# Side-chain choices in a minibinder for a GIY-YIG protein

The target was a GIY-YIG domain-containing protein, a member of a family best known for its DNA-cutting enzymes. Its binding site combined a short strand, nearby loops and a helical region rich in positively charged side chains.

Target sequence: MKLYFVYILRCADNSYYTGVTNNLEERFRQHQEGYDTSAYTFSRRPVELVYYANFNDINQAIAFEKQVKGWSRKKKEALINEDWGKIKELSVCRNESHFKNNGNNLSE

Starting minibinder, 90 residues: MTLEEKFEKLLIKAFKNRGVDLSKPKGKEYLNTALKFLVKYTKKGYSLDEIMQELSKGGLSDDYLQTIQNTIGDIEDEIEEVIKEYFKNQ

In silico complex, binder last:
């Protein structure tokens, strides 16, 4: 079974980077070492891995990554703290998504 | 101040605080893109979260998008207040 990871890095300038990968350890190391000079994180190192969730379906991982990337900072911070009640409070009616324990439910 | 002027004042300070040089074409593009989305979608009745989602749909490169989103993230409370006041005064 192949796993896919959606992750959040906290950068040195206190910004957040959201990404998706099939190899979390290697991708995190690449961010930290500055392998890709065009990456958002390159000039904002060191980085800290502050959240991840795994998926067995790449389309679900990509969909979740796109949603989280577009979330406000408050919602991203609520996700990092796994506070799904706060995420609902910060969401608006039109496009709210429910992600009950996604990180926990997608782990084996 | 107009909606646009309120957002622009906030955005200029926020981009400068992140070290973005607004005298250069790339910095001006960041400012103009962020301002365009905030003004357009606030007038359409969107929340800040909905505006941030619209930004992510715009075909922007990952670095460009996350620079704008994180800059807006620094001033979310101020932006939300401008949005709320706009609708109270309509």
């Amino acid at each position: 079974m192949k796993l896919y990871f959606v992750y959040i890095l906290r950068c040195a300038d206190n910004s957040y980077y959201t990404g998706v990968t099939n190899n979390l350890e290697e991708r995190f190391r690449q961010h930290q070492e500055g392998y890709d000079t065009s990456a958002y994180t390159f000039s904002r190192r060191p980085v800290e891995l502050v959240y991840y969730a795994n998926f067995n379906d790449i389309n679900q991982a990509i969909a979740f990554e796109k949603q989280v990337k577009g979330w406000s900072r408050k919602k991203k911070e609520a996700l990092i703290n796994e506070d799904w009640g706060k995420i609902k409070e910060l969401s608006v009616c039109r496009n709210e998504s429910h992600f009950k324990n996604n990180g926990n439910n997608l782990s084996e | 101040m107009t909606l646009e002027e309120k957002f622009e004042k906030l955005l200029i300070k926020a981009f400068k605080n992140r070290g973005v040089d607004l005298s250069k074409p790339k910095g001006k593009e960041y400012l103009n893109t962020a301002l365009k989305f905030l003004v357009k979608y606030t007038k359409k009745g969107y929340s800040l979260d909905e505006i941030m989602q619209e930004l992510s749909k715009g075909g922007l490169s990952d670095d460009y998008l996350q620079t704008i989103q994180n800059t807006i993230g620094d001033i979310e409370d101020e932006i939300e207040e401008v949005i709320k006041e706009y609708f109270k005064n309509q």

All structures and outcomes came from computational prediction, and none was measured. Each design made one change to the binder and was compared with the parent sequence, meaning the best sequence up to that point. A change was carried forward only if it improved predicted binding.

## Helix 3 and the rim of the interface

The loop change S47F reduced predicted binding. The binder's Ser47 had made no consistent contact with the target, and the variant with the bulky phenylalanine could not be placed reliably, so the contacts offered no explanation.

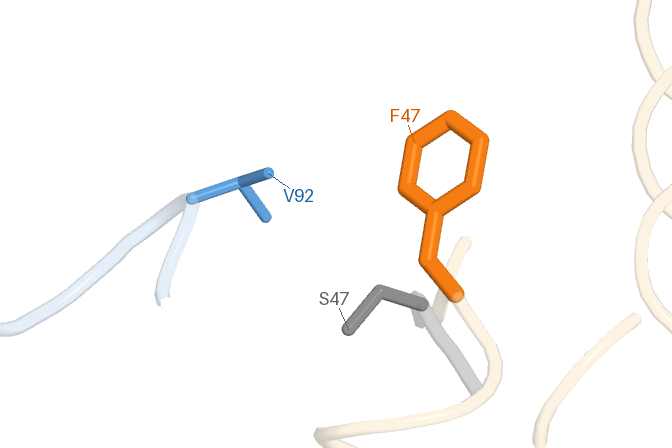
S47F near target Val92, with the old side chain in gray, the new one in orange and the target in blue. In every panel, a dashed line is a polar contact in that particular model; the text counts only contacts that most of the models share.

Predicted binding was also weaker with D77E, in helix 4. The binder's Asp77 had formed a salt bridge with target Lys74. Glutamate kept the charge and added one methylene group, yet the modelled complex became uncertain. This suggested that negative charge alone was not enough here.

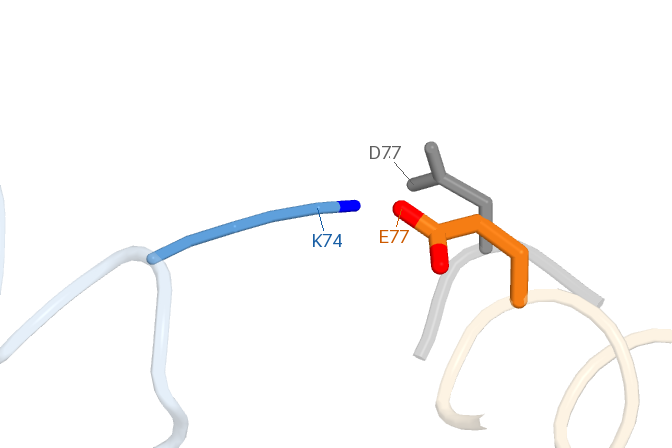
The D77E change beside target Lys74.

The same substitution in helix 3, D49E, left predicted binding essentially unchanged. Asp49 had hydrogen-bonded to the side chain and backbone of target Ser72 and paired with target Lys75. Glutamate kept the backbone bond and rested against target Trp71, while binder Glu80 lost its salt bridge to target Lys74. The new packing may have offset the polar losses.

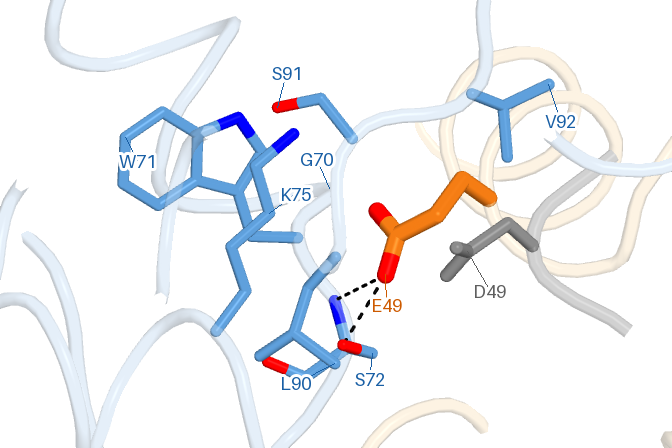
D49E with target Trp71, Ser72 and Lys75.

Q53Y was predicted to be harmless but brought no gain. Gln53 had bonded to the backbone of target Gln67 and lain against Gly70, whereas tyrosine packed against target Lys66 and Gln67. Binder Met52 and Ser56 gained contacts as binder Asp49, Gln69 and Asn70 lost hydrogen bonds, apparently an even trade.

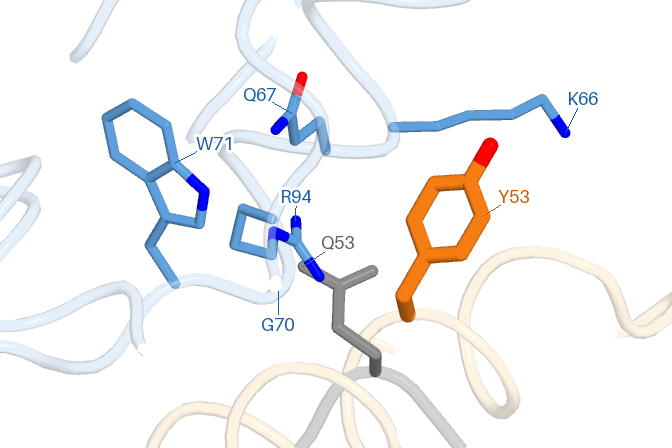
Q53Y among target Lys66, Gln67 and Gly70.

## The middle of helix 4 and its neighbours

The calculation strongly disfavored N70M. The binder's Asn70 had touched target Ser15 and made hydrogen bonds to the target's Tyr16 backbone, Tyr40 and Arg73. The variant had no dependable placement, so the cause could only be inferred: methionine lacked the amide to support such a network.

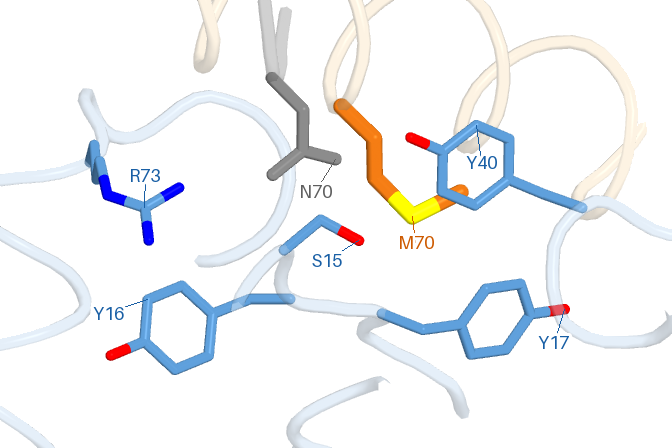
N70M with target Ser15, Tyr16, Tyr40 and Arg73.

With Q69N, predicted binding was greatly improved. Binder Gln69 had bonded to the backbone of target Lys69, while asparagine bonded instead to the target's Trp71 backbone and to Lys76. The shorter side chain probably held the same amide group among better partners. Nearby, binder Met52 settled against target Ser72, and binder Gln53 lost its packing with target Gly70. This design became the parent sequence.

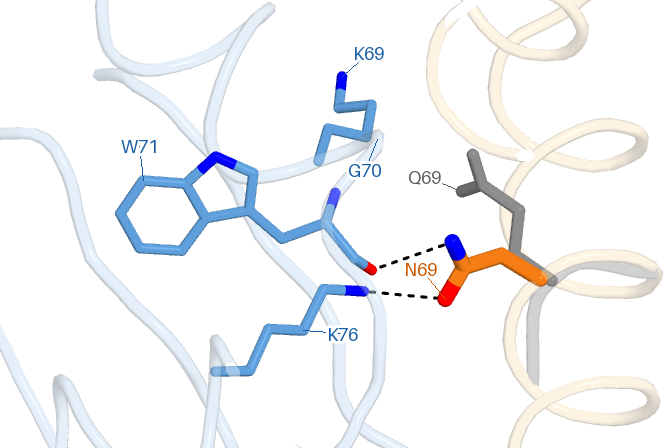
Q69N beside target Lys69, Trp71 and Lys76.

M52L, in helix 3, made predicted binding stronger and was carried forward as well. Both methionine and leucine lay against target Ser72, so no new contact accounted for the gain. Leucine, being branched and less flexible, may have filled the space at a lower cost in lost motion.

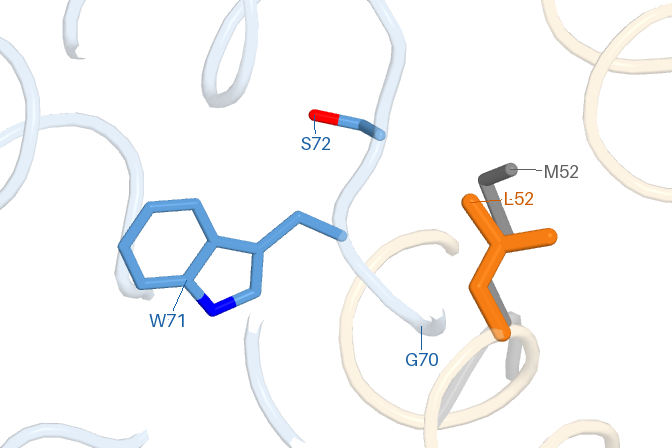
M52L next to target Gly70, Trp71 and Ser72.

A large drop in predicted binding followed D62Y, in helix 4. Asp62 had made a hydrogen bond to target Tyr17 and a salt bridge with target Lys69. Tyrosine packed against both and bonded to the backbone of target Thr18, but the binder shifted and its Gln66 lost those very contacts. The ring seemed to displace a useful neighbour while also giving up a charge pair.

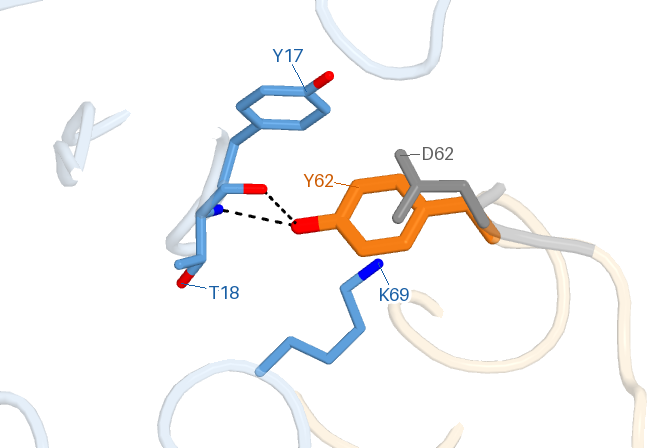
D62Y with target Tyr17, Thr18 and Lys69.

D74L made little difference to predicted binding. Binder Asp74 had paired with target Arg73, and leucine found no lasting partner. Binder Arg18 also exchanged its salt bridge to target Asp13 for packing against target Ser15. The Asp74 charge pair appeared dispensable, perhaps because water competed well for both charges.

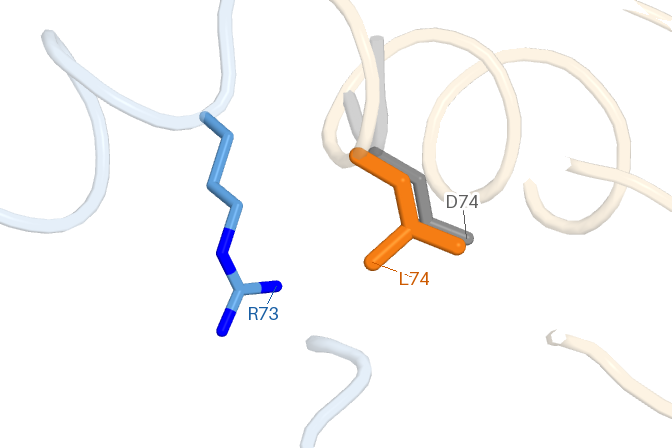
The D74L change near target Arg73.

N70M, made this time in the parent sequence carrying Q69N and M52L, was again predicted to be very harmful. Methionine fitted against target Ser15, Tyr16, Arg73 and Lys76 but made none of asparagine's hydrogen bonds. Binder Gln53 and Gln66 also lost bonds to the target backbone. Broader packing seemed a poor substitute for polar contacts at this position.

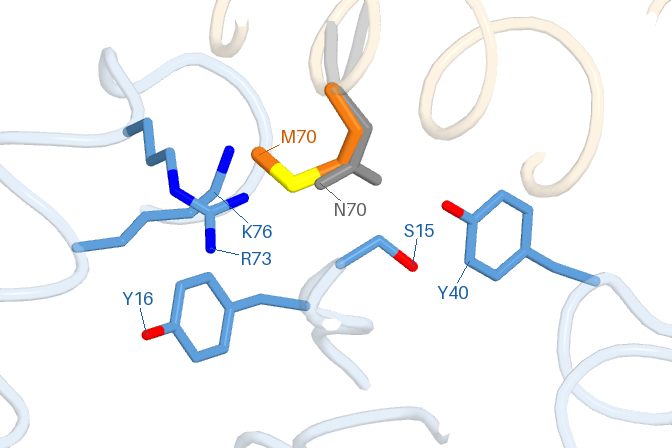
N70M among target Ser15, Tyr16, Tyr40, Arg73 and Lys76.

The calculation favored Q66H, which joined the parent sequence. Like glutamine, histidine nestled against target Tyr17, Tyr40 and Lys69 and bonded to the backbone of target Thr18. Binder Asp63 lost its packing with target Tyr40, so the contacts alone did not explain the improvement. A flat, rigid ring may have suited the neighbouring tyrosines while preserving the hydrogen bond.

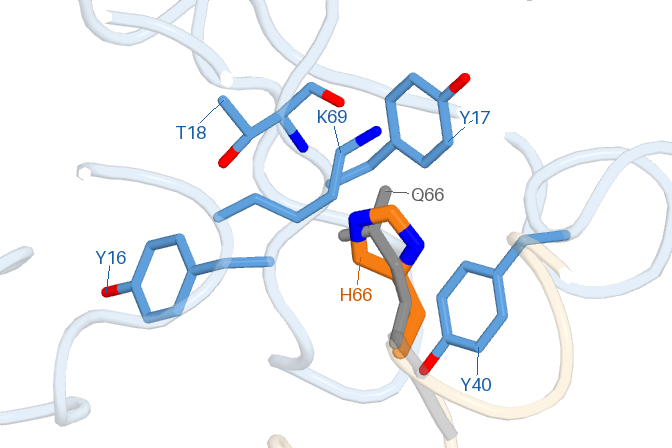
Q66H with target Tyr17, Thr18, Tyr40 and Lys69.

## The flanks of the site

Predicted binding stayed about the same with S56A, in helix 3. Ser56 had only grazed target Lys66 and Gly70, and alanine remained in marginal contact with that glycine. The serine hydroxyl apparently contributed little.

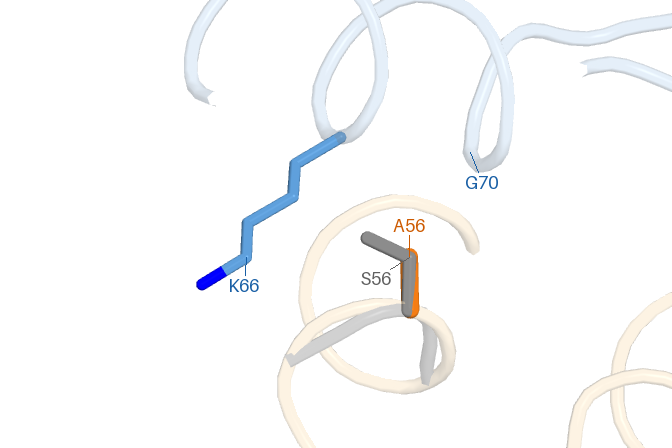
S56A near target Lys66 and Gly70, with the old binder overlaid on the new pose.

R18K, in helix 1, made predicted binding much weaker. Although close to the like charge of target Arg73, binder Arg18 had held target Asp13 through both a salt bridge and a hydrogen bond to its backbone. The lysine variant gave no trustworthy arrangement to inspect. Since the charge was conserved, arginine's reach and its broad hydrogen-bonding guanidinium group were plausibly what mattered.

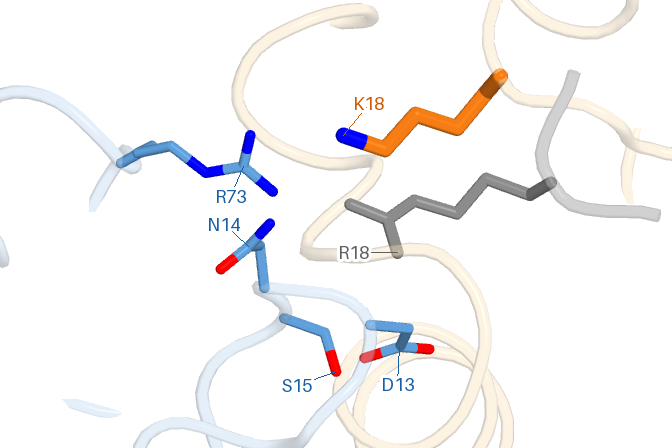
R18K near target Asp13, Ser15 and Arg73, with the variant overlaid on the earlier design's pose.

D63F, in helix 4, was neutral in the calculation. Asp63 had scarcely reached target Tyr40 and Arg44, whereas phenylalanine lay against target Ala39 and Tyr40. Binder Asp62 also gained packing with target Tyr17. Added contact along this target loop therefore did not amount to a better design.

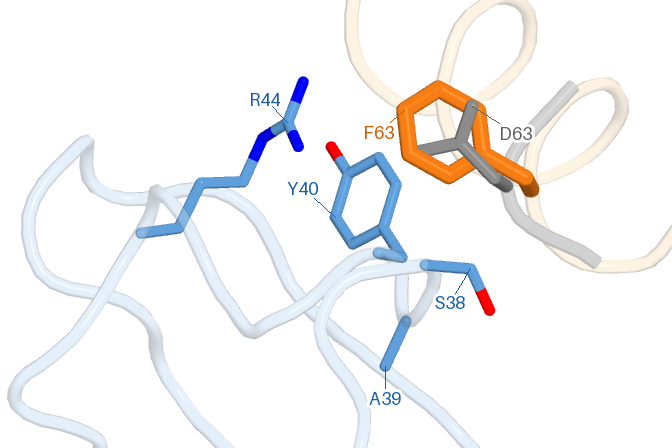
D63F beside target Ala39, Tyr40 and Arg44.

## The polar faces of helices 3 and 4

N69Y was predicted to be harmful. Binder Asn69 had bonded to the target's Trp71 backbone and Lys76, while tyrosine simply leaned on target Lys69 and Gly70. Binder Leu65 lost its contact with target Lys69, although binder Asp63 gained contacts with target Tyr40. Together with Q69N, this pointed to a preference for a short polar side chain.

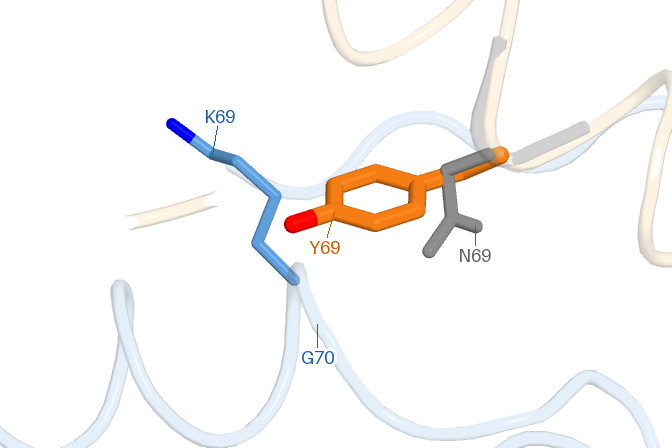
N69Y with target Lys69 and Gly70, the old binder superimposed on the new pose.

N70D sharply reduced predicted binding. Aspartate retained asparagine's contacts and even added a hydrogen bond to target Ser15 and a salt bridge with target Arg73, so its own contacts did not explain the result. Elsewhere, binder Arg18 lost its bond to the target's Asp13 backbone and came near the positive charge of target Arg44. Possibly the site needed a neutral amide, able both to donate and to accept hydrogen bonds and easier to remove from water than a carboxylate.

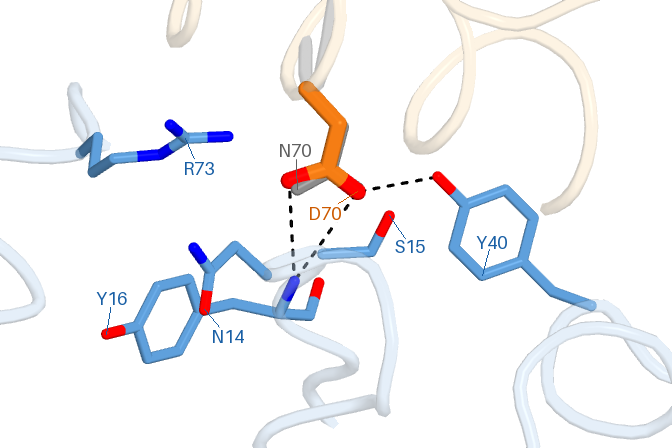
N70D among target Ser15, Tyr16, Tyr40 and Arg73, with the old binder overlaid on the new pose.

Predicted binding was far weaker after D77P. The salt bridge from Asp77 to target Lys74 disappeared, and proline made no stable contact. The binder also moved, and its Asn69 and Glu76 lost bonds to the backbones of target Trp71 and Lys74, respectively. Lacking a backbone NH, proline may have distorted helix 4 in addition to removing the aspartate.

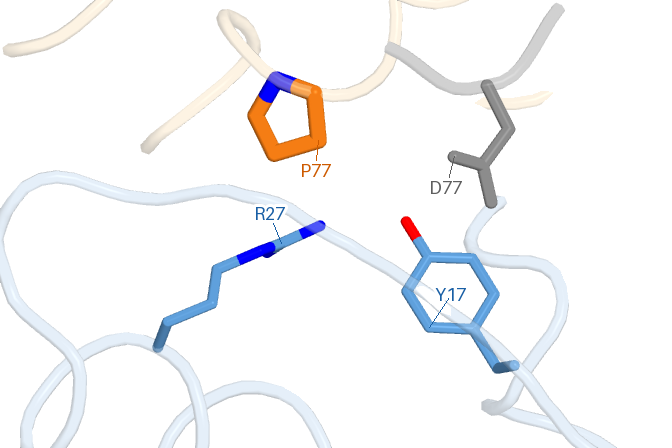
D77P with target Tyr17 and Arg27, the old binder superimposed on the new pose.

N70Y was heavily disfavored by the calculation. Tyrosine touched target Ser15 and Tyr40 and kept the bond from its own backbone to target Arg73, but asparagine's hydrogen bonds to target Tyr16 and Tyr40 were gone. Binder Arg18, Asp49 and Glu76 lost polar contacts too. Like methionine and aspartate, tyrosine seemed unable to stand in for a small, neutral amide.

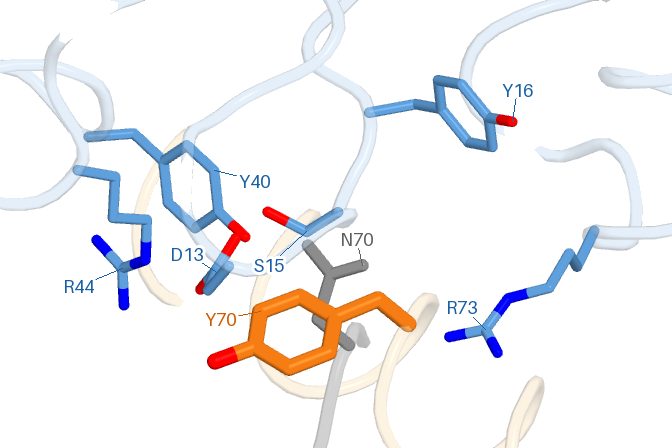
N70Y surrounded by target Ser15, Tyr16, Tyr40 and Arg73.

When D49E was repeated in the updated parent sequence, predicted binding was again about unchanged. Here Asp49 had bonded only to the side chain of target Ser72. Glutamate kept that bond, added one to the same residue's backbone and packed against target Ser72 and Lys75. The position appeared to accept either acid, and aspartate stayed.

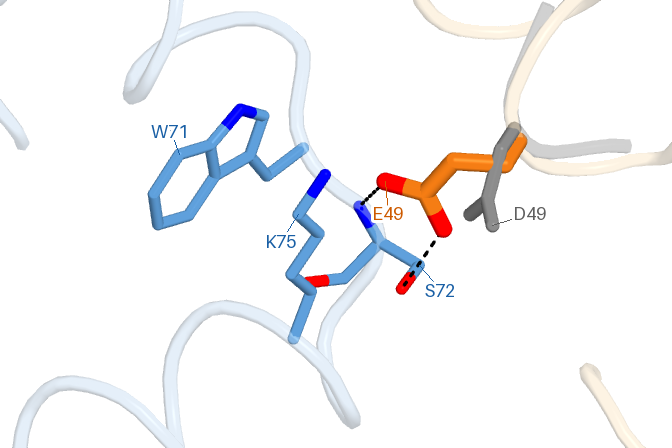
D49E next to target Trp71, Ser72 and Lys75.

## The interface as a whole

The best design combined Q69N, M52L and Q66H. Its interface was modelled with confidence, and its predicted binding was far stronger than that of the starting sequence.

Final sequence: MTLEEKFEKLLIKAFKNRGVDLSKPKGKEYLNTALKFLVKYTKKGYSLDEILQELSKGGLSDDYLHTINNTIGDIEDEIEEVIKEYFKNQ

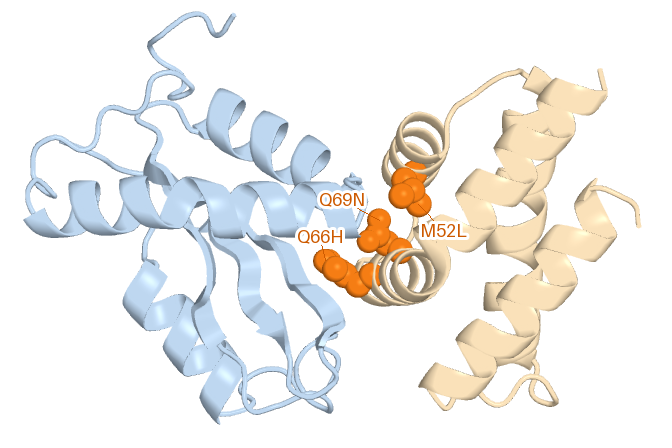
The final complex, with the target in pale blue, the binder in pale orange and the side chains that differ from the start as orange spheres.

The predictions favored a binder whose helix 4 presented closely fitted polar groups to the target's backbone. Asparagine was preferred at binder positions 69 and 70, and histidine at 66, beside target Tyr17 and Tyr40. Around this centre, they favored binder Arg18 opposite target Asp13, binder Asp62 and Asp77 opposite target Lys69 and Lys74, and binder Leu52 against target Ser72. Binder Leu65, Glu76 and Glu80 also contacted the target but were never varied.

Binder positions 49, 53, 56, 63 and 74 tolerated the replacements tried, without predicted benefit. The calculations argued against tyrosine at 62, 69 or 70, methionine at 70, phenylalanine at 47 and proline at 77. They also warned against treating similar side chains as interchangeable: lysine for Arg18, aspartate for Asn70 and glutamate for Asp77 in the binder all reduced predicted binding.